# Editing a nanobody against ClpX

The target is the ATP-dependent Clp protease ATP-binding subunit ClpX from Clostridia.

Target sequence: MRILQEPKNALVKQYKKLFELDSVDLEFDEEALRAIAKKAIDRNTGARGLRSIVESVMMETMYEIPSREDIKKVIVTKESVADETQPIMVLKDKEESA

Starting nanobody, numbered sequentially like the target: QVQLVESGGGLVQAGGSLRLSCAASGSTLSTYAVGWYRQAPGKQRELVAVITSRGSTYYADSVEGRSTISSDNAKNTVYLQLSSLKPEDTAVYYCNAGEKIGGWYIFNGDYWGQGTQVTVSS

Co-folded model of the target and the binder:
Amino acid sequence: MRILQEPKNALVKQYKKLFELDSVDLEFDEEALRAIAKKAIDRNTGARGLRSIVESVMMETMYEIPSREDIKKVIVTKESVADETQPIMVLKDKEESA
Amino acid sequence: QVQLVESGGGLVQAGGSLRLSCAASGSTLSTYAVGWYRQAPGKQRELVAVITSRGSTYYADSVEGRSTISSDNAKNTVYLQLSSLKPEDTAVYYCNAGEKIGGWYIFNGDYWGQGTQVTVSS
């Protein structure tokens, strides 16, 4: 499926860069990206509607994640976009080799 | 506490396929996500794929298009099908469970089993 690439890619890149400042690797899976685009299409909105959808998906994560030091990766899934769960949280290995 | 045992690894030629199994005991996987990881010699362990208890999946870029993660709830087992295998896929593969707590699937990095060795020859 071809998705709304330019506005969505820019927005995803902005969130990834923000999470990188806290040393967290943010990923969106393919199904999550499709779900976001579908919501924007279903609401008959442009790039502004896309931003609102992503902000809603990320709201609790943006509140919780930057204050934690044990998070390695966050993965946004289709379930997260459907507001059924929070994203997947992958914690750092306590004894990661150097 | 759920306990996981990896199996299905082996020696395979480049271009071949393997199906890895992550068998759970002690608890059902109904409230867990299962993640497959791998660790090549001299490298850090990396996440390869995840399946949630509701069937949503995630794949790392390195295996996207060449892997399929699936679950069989009747057998309390998660599978990782690897295809078009490359020598770069040589690693010990581990599975880990992320329990759903407070709406989050959380993968704790403190506990790892023995894993299952995948060796891809050129």

All structures here are predicted, and every verdict on binding is computed from them rather than measured.

## Trial 1: Trp104 to Tyr, Phe107 to Met

What happens when these two aromatic residues in the binder's CDR3 are replaced?

Prediction: The modelled interaction gets stronger, and both edits are kept. Tyr104 gives up tryptophan's contacts with target Glu60 and Thr61, but still lies against Glu64, Gln86, Pro87 and Met89 and adds a hydrogen bond to Gln86. Met107, like phenylalanine, covers target Ile88 and Val90 and forms backbone hydrogen bonds with Met89 and Leu91. Binder Arg54 also switches its salt bridge from target Glu84 to Asp83. Neither edit can be credited alone.

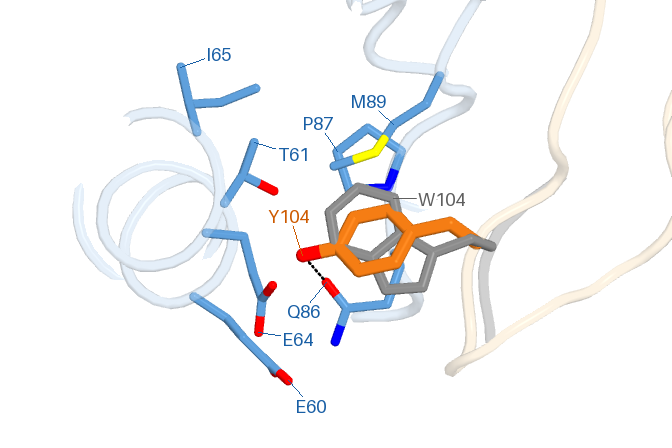
Trp104 to Tyr near target Glu64, Gln86, Pro87 and Met89, with the old side chain gray, the new one orange and target residues blue. Dashes in these pictures mark polar contacts in a single prediction; the discussion ignores those that don't recur across predictions.

## Trial 2: Arg54 to Lys, Gly109 to Ala, Asp110 to Arg

How does a lysine in CDR2 fare alongside these CDR3 edits?

Prediction: The set is predicted to be neutral and is not kept. Lys54 preserves the positive charge and the salt bridge to target Asp83. Positions 109 and 110 only graze the target beforehand, so there is probably little to lose.

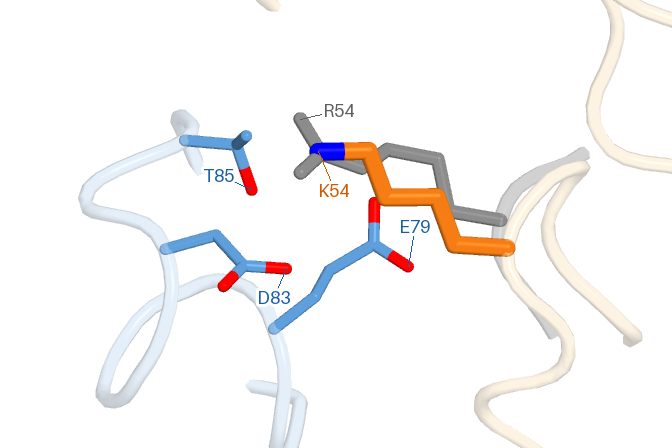
Arg54 to Lys, with target Glu79, Asp83 and Thr85.

## Trial 3: Tyr59 to Lys

Does a positive charge at this CDR2 position matter?

Prediction: The design ranks about the same, and Tyr59 stays. Either side chain only brushes target Asp29, and lysine forms no salt bridge with it.

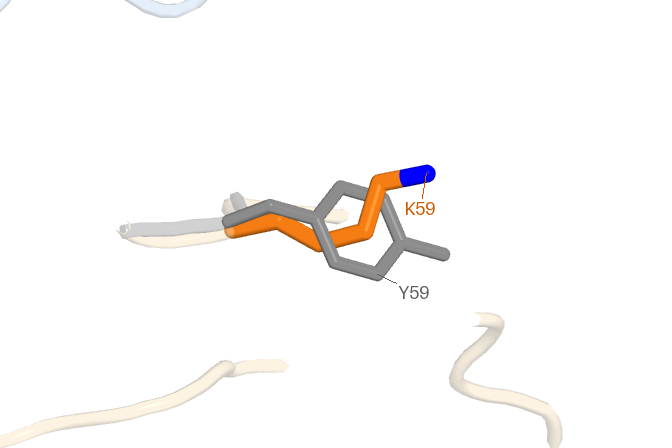
Tyr59 to Lys, with no target residue close enough to draw.

## Trial 4: Thr52 to Asn, Gly109 to Glu

What follows from an amide in CDR2 and an acid in CDR3?

Prediction: Predicted affinity decreases sharply, and the pair is dropped. Binder Thr52 hydrogen-bonds to target Glu79 and touches Ile88, a mixed setting that suits its hydroxyl and methyl groups. Asparagine may fit poorly there, or Glu109 may disturb the loop near target Leu91. The variant cannot be placed reliably, so the cause stays open.

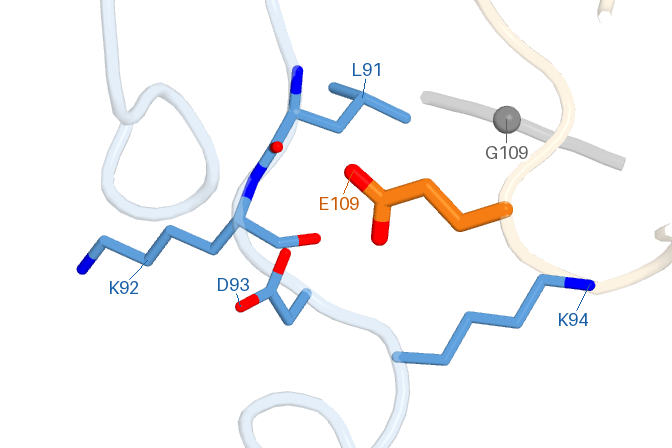
Gly109 to Glu, laid onto the earlier design's pose, beside target Leu91, Lys92, Asp93 and Lys94.

## Trial 5: Arg54 to Ser, Thr57 to Ile

How does CDR2 respond to these substitutions?

Prediction: They are predicted to be deleterious and are discarded. Ser54 is short and uncharged, losing the salt bridge to target Asp83 and most contact with Glu79. Binder Thr52 and Ser56 also loosen their hold on Glu79. Position 57 remains peripheral, making the serine the likelier cause.

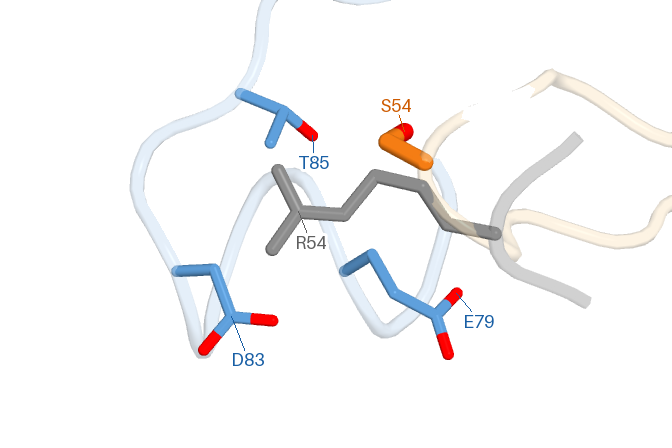
Arg54 to Ser, with target Glu79, Asp83 and Thr85.

## Trial 6: Leu29 to Ile, Met107 to Leu, Asn108 to Gly

What do two aliphatic swaps and a glycine do?

Prediction: Predicted affinity is essentially unchanged, and none is adopted. CDR1 position 29 makes no lasting contact, and Leu107 reproduces methionine's interactions. Gly108 loses asparagine's hydrogen bonds to target Leu91 and Asp93, and binder Arg54 loses its salt bridge. The contacts do not explain why this costs so little.

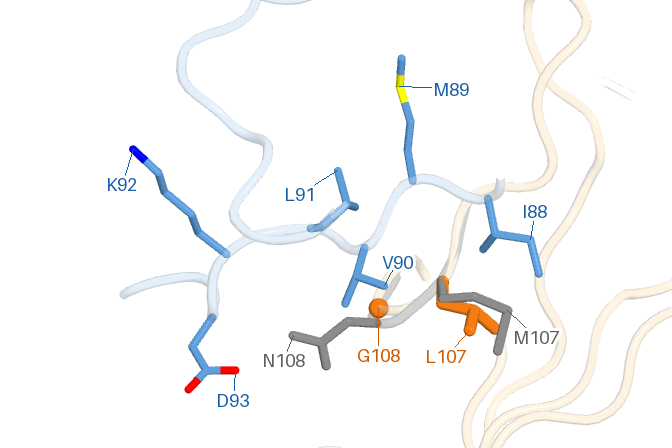
Met107 to Leu and Asn108 to Gly along target Ile88 through Asp93.

## Trial 7: Thr31 to Asn, Tyr58 to Trp, Lys100 to Ile

What is the effect of one edit in each CDR?

Prediction: The combination is predicted to stabilize the complex and becomes the best design so far. Trp58 keeps tyrosine's hydrogen bond to target Glu27 and its contacts with Glu27, Asp29 and Ile75. The broader ring may cover this patch more fully, though that is an inference. Positions 31 and 100 have no persistent target contact before or after, but could act indirectly.

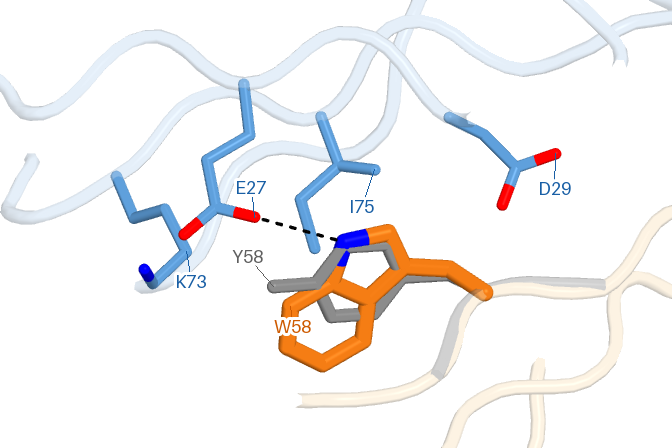
Tyr58 to Trp, with target Glu27, Asp29, Lys73 and Ile75.

## Trial 8: Thr57 to Ser, Tyr104 to Thr, Asp110 to Trp

What happens when CDR3 loses one ring and gains another, with a serine added in CDR2?

Prediction: The design ranks far worse and is set aside. In the best design so far, binder Tyr104 hydrogen-bonds to target Thr61 and spans from that helix to Gln86, Pro87 and Met89. Threonine reaches only Gln86 and Met89. Trp110 still touches target Lys94 but cannot form the salt bridge that Asp110 makes in this design. Both losses may contribute, while position 57 stays marginal.

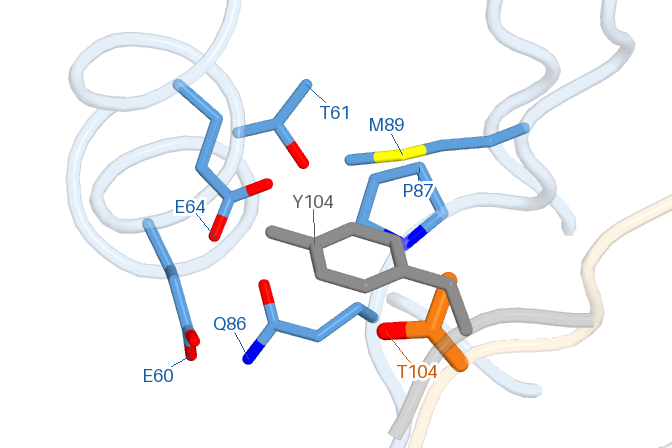
Tyr104 to Thr, with target Thr61, Glu64, Gln86, Pro87 and Met89.

## Trial 9: Thr52 to Arg

How does arginine fare next to target Glu79?

Prediction: This single edit is predicted to destabilize the complex severely, so Thr52 stays. No trustworthy binding arrangement emerges. Despite the complementary charge, arginine is probably too long for the place threonine occupies against target Glu79 and Ile88.

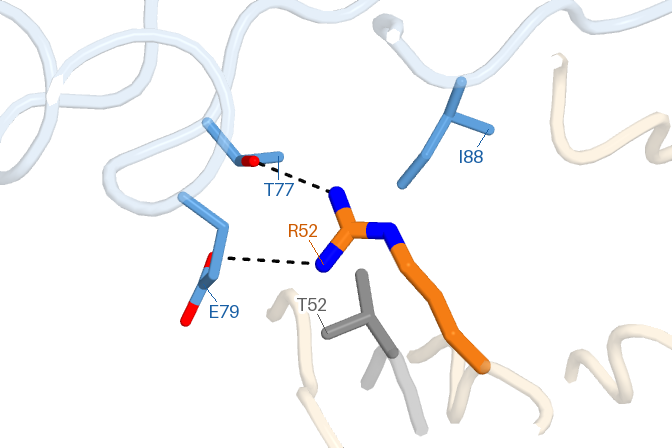
Thr52 to Arg, with target Thr77, Glu79 and Ile88.

## Trial 10: Tyr104 to Gly, Met107 to Val

What comes of shrinking both CDR3 residues?

Prediction: The modelled interaction gets much weaker, and neither edit is kept. Val107 retains methionine's side-chain contacts and backbone bonds. Gly104, with no side chain, loses the target helix and only skims Gln86, Pro87 and Met89, while binder Thr52 loses its hold on target Glu79. Together with trial 8, this points to the missing ring.

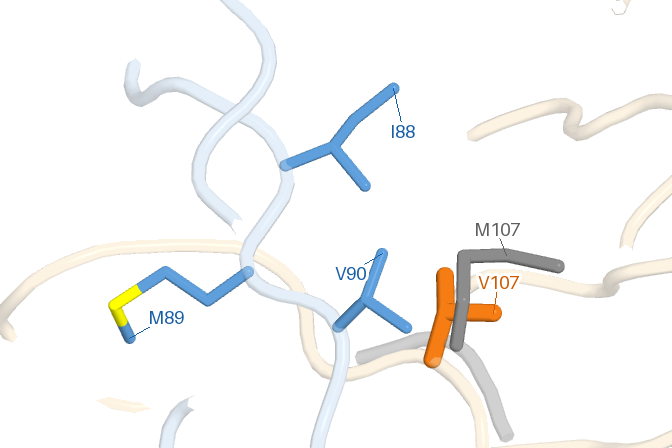
Met107 to Val, with target Ile88, Met89 and Val90.

## Trial 11: Val50 to Thr, Tyr105 to Leu, Ile106 to Leu

How do these edits around the target's Ile88 strand fare?

Prediction: They are predicted to be strongly deleterious and are dropped. Binder Val50 and Tyr105 both rest against target Ile88, Tyr105 hydrogen-bonds to Glu79, and Ile106 meets Met89 and Leu91. Threonine brings polarity to a nonpolar contact, Leu105 lacks the hydroxyl, and Leu106 is less suited to a strand. Any could matter, since the variant's placement is too uncertain to separate them.

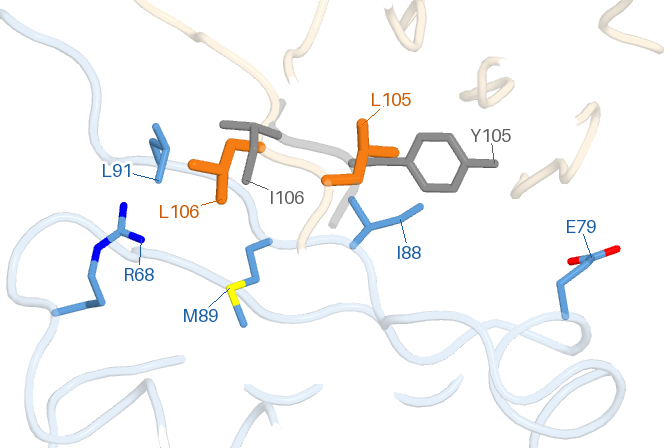
Tyr105 to Leu and Ile106 to Leu, with target Glu79, Ile88, Met89 and Leu91.

## Trial 12: Trp58 to Phe, Gly102 to Phe

What does phenylalanine do at these CDR2 and CDR3 positions?

Prediction: Predicted affinity decreases steeply, so both are rejected. Phe58 touches the same target residues as tryptophan but has no donor for the hydrogen bond to Glu27. Phe102 finds no stable partner and may restrict a loop shape that glycine allows. Binder Tyr104 also loses contact with target Glu64.

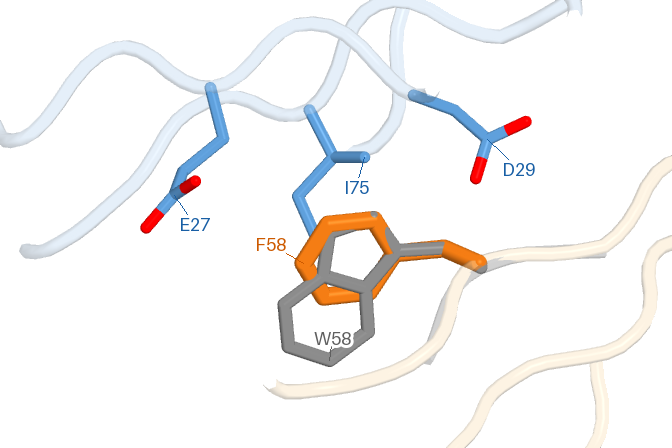
Trp58 to Phe, with target Glu27, Asp29 and Ile75.

## Trial 13: Ser56 to Tyr

What happens when this CDR2 hydroxyl sits on a ring?

Prediction: The edit is predicted to be beneficial and joins the best design so far. Serine touches target Thr77 and hydrogen-bonds to the side chain and backbone of Glu79. Tyrosine gives those up, but lies along helical Lys78, Glu79 and Asp83 and hydrogen-bonds to Asp83. The gain belongs to this edit alone and probably reflects wider coverage of the helix.

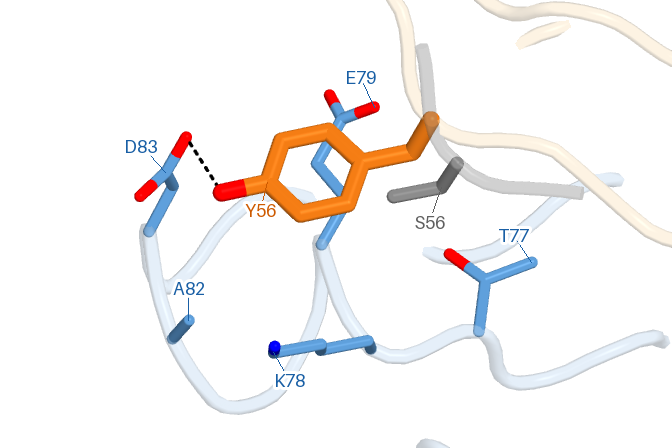
Ser56 to Tyr, with target Thr77, Lys78, Glu79, Ala82 and Asp83.

## Trial 14: Tyr56 to Ala, Gly103 to Ala

How does alanine fare in both loops?

Prediction: The variant ranks much worse and is not carried forward. Ala56 touches target Thr77 and Glu79 but loses Lys78 and the bond to Asp83. Binder Thr52 and Arg54 also sit less closely against Glu79. Ala103 makes only glancing contacts, though replacing glycine could strain CDR3.

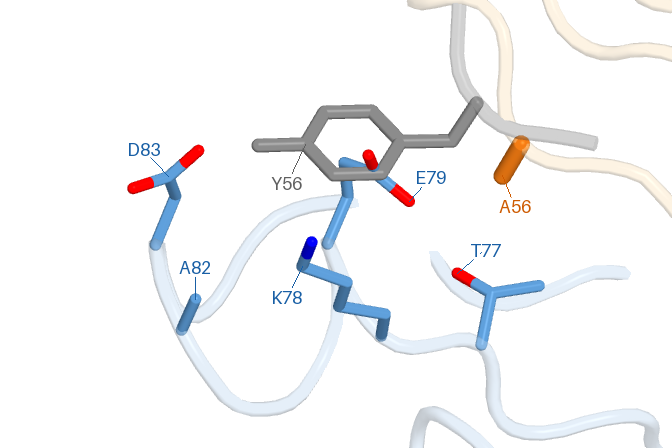
Tyr56 to Ala, with target Thr77, Lys78, Glu79 and Asp83.

## Trial 15: Thr52 to Tyr, Arg54 to Ser, Asn108 to Tyr

What results from two new tyrosines and a serine?

Prediction: The set is predicted to destabilize the complex greatly and is discarded. The model finds no dependable fit. The replaced residues bond to target Glu79, Asp83, Leu91 and Asp93, so several interactions are at risk. Crowding at binder position 52 would agree with trial 9, but is not isolated here.

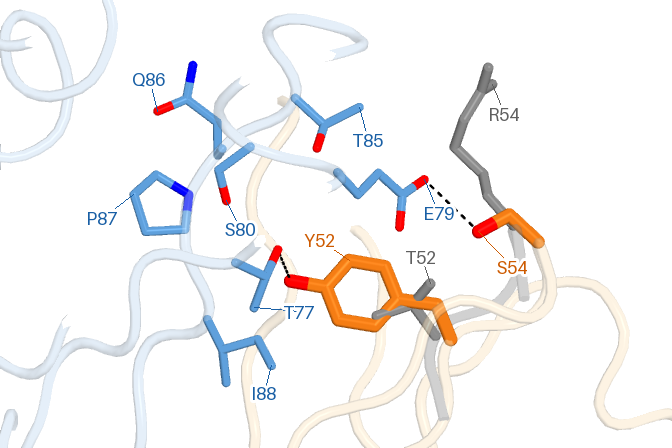
Thr52 to Tyr and Arg54 to Ser near target Thr77, Glu79 and Ile88.

## Trial 16: Tyr56 to Ser, Trp58 to Tyr

What happens when both CDR2 positions return to their starting residues?

Prediction: The modelled interaction gets weaker, so Tyr56 and Trp58 stay. Ser56 recovers its bonds to target Glu79 but loses Lys78 and Asp83, while Tyr58 keeps tryptophan's partners. Given trial 13, position 56 may explain the decline.

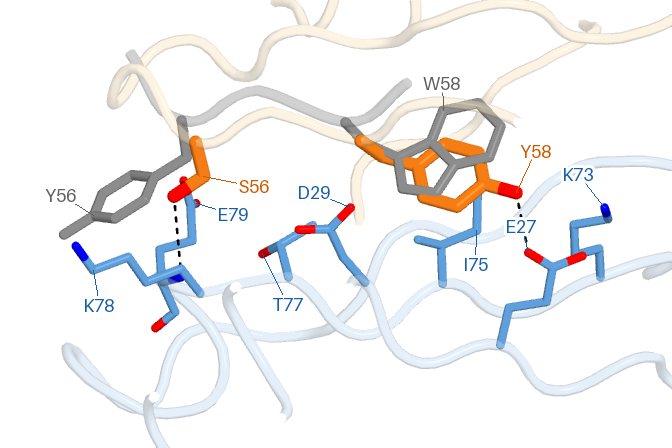
Trp58 to Tyr and Tyr56 to Ser, with target Glu27, Ile75, Lys78 and Glu79.

## What this target wants from a binder

The best design overall comes from trial 13. It carries Asn31, Tyr56, Trp58, Ile100, Tyr104 and Met107, has a confidently predicted interface, and ranks far better than the start.

Final sequence: QVQLVESGGGLVQAGGSLRLSCAASGSTLSNYAVGWYRQAPGKQRELVAVITSRGYTWYADSVEGRSTISSDNAKNTVYLQLSSLKPEDTAVYYCNAGEIIGGYYIMNGDYWGQGTQVTVSS

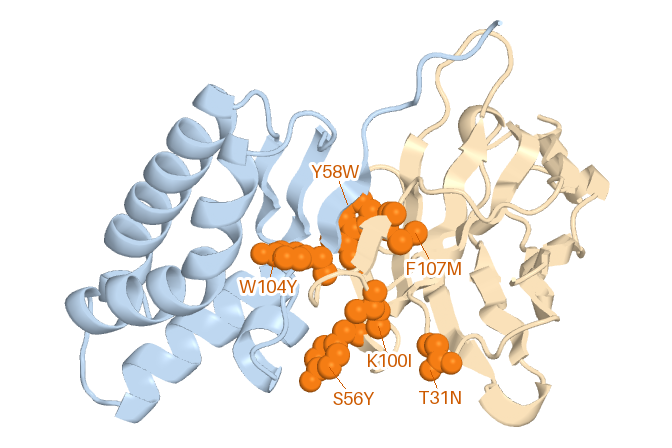
The final complex, with the target pale blue, the binder pale orange and side chains that differ from the start as orange spheres.

The predictions favor a CDR3 whose residues 105 and 107 pair by backbone hydrogen bonds with the target strand at Met89 and Leu91. Binder Val50, Tyr105, Ile106 and a nonpolar residue at 107 cover that strand, and an aromatic at 104 reaches the neighboring helix.

In CDR2, they favor compact Thr52 against target Glu79, a positive residue at 54 near Asp83, Tyr56 along that helix, and a ring at 58 that can donate a hydrogen bond to Glu27.

They disfavor bulk at binder position 52, most clearly arginine. With less certainty, because those edits come in groups, they also argue against small residues at 54, 56 and 104, phenylalanine at 58, and replacing Gly102 or Gly103.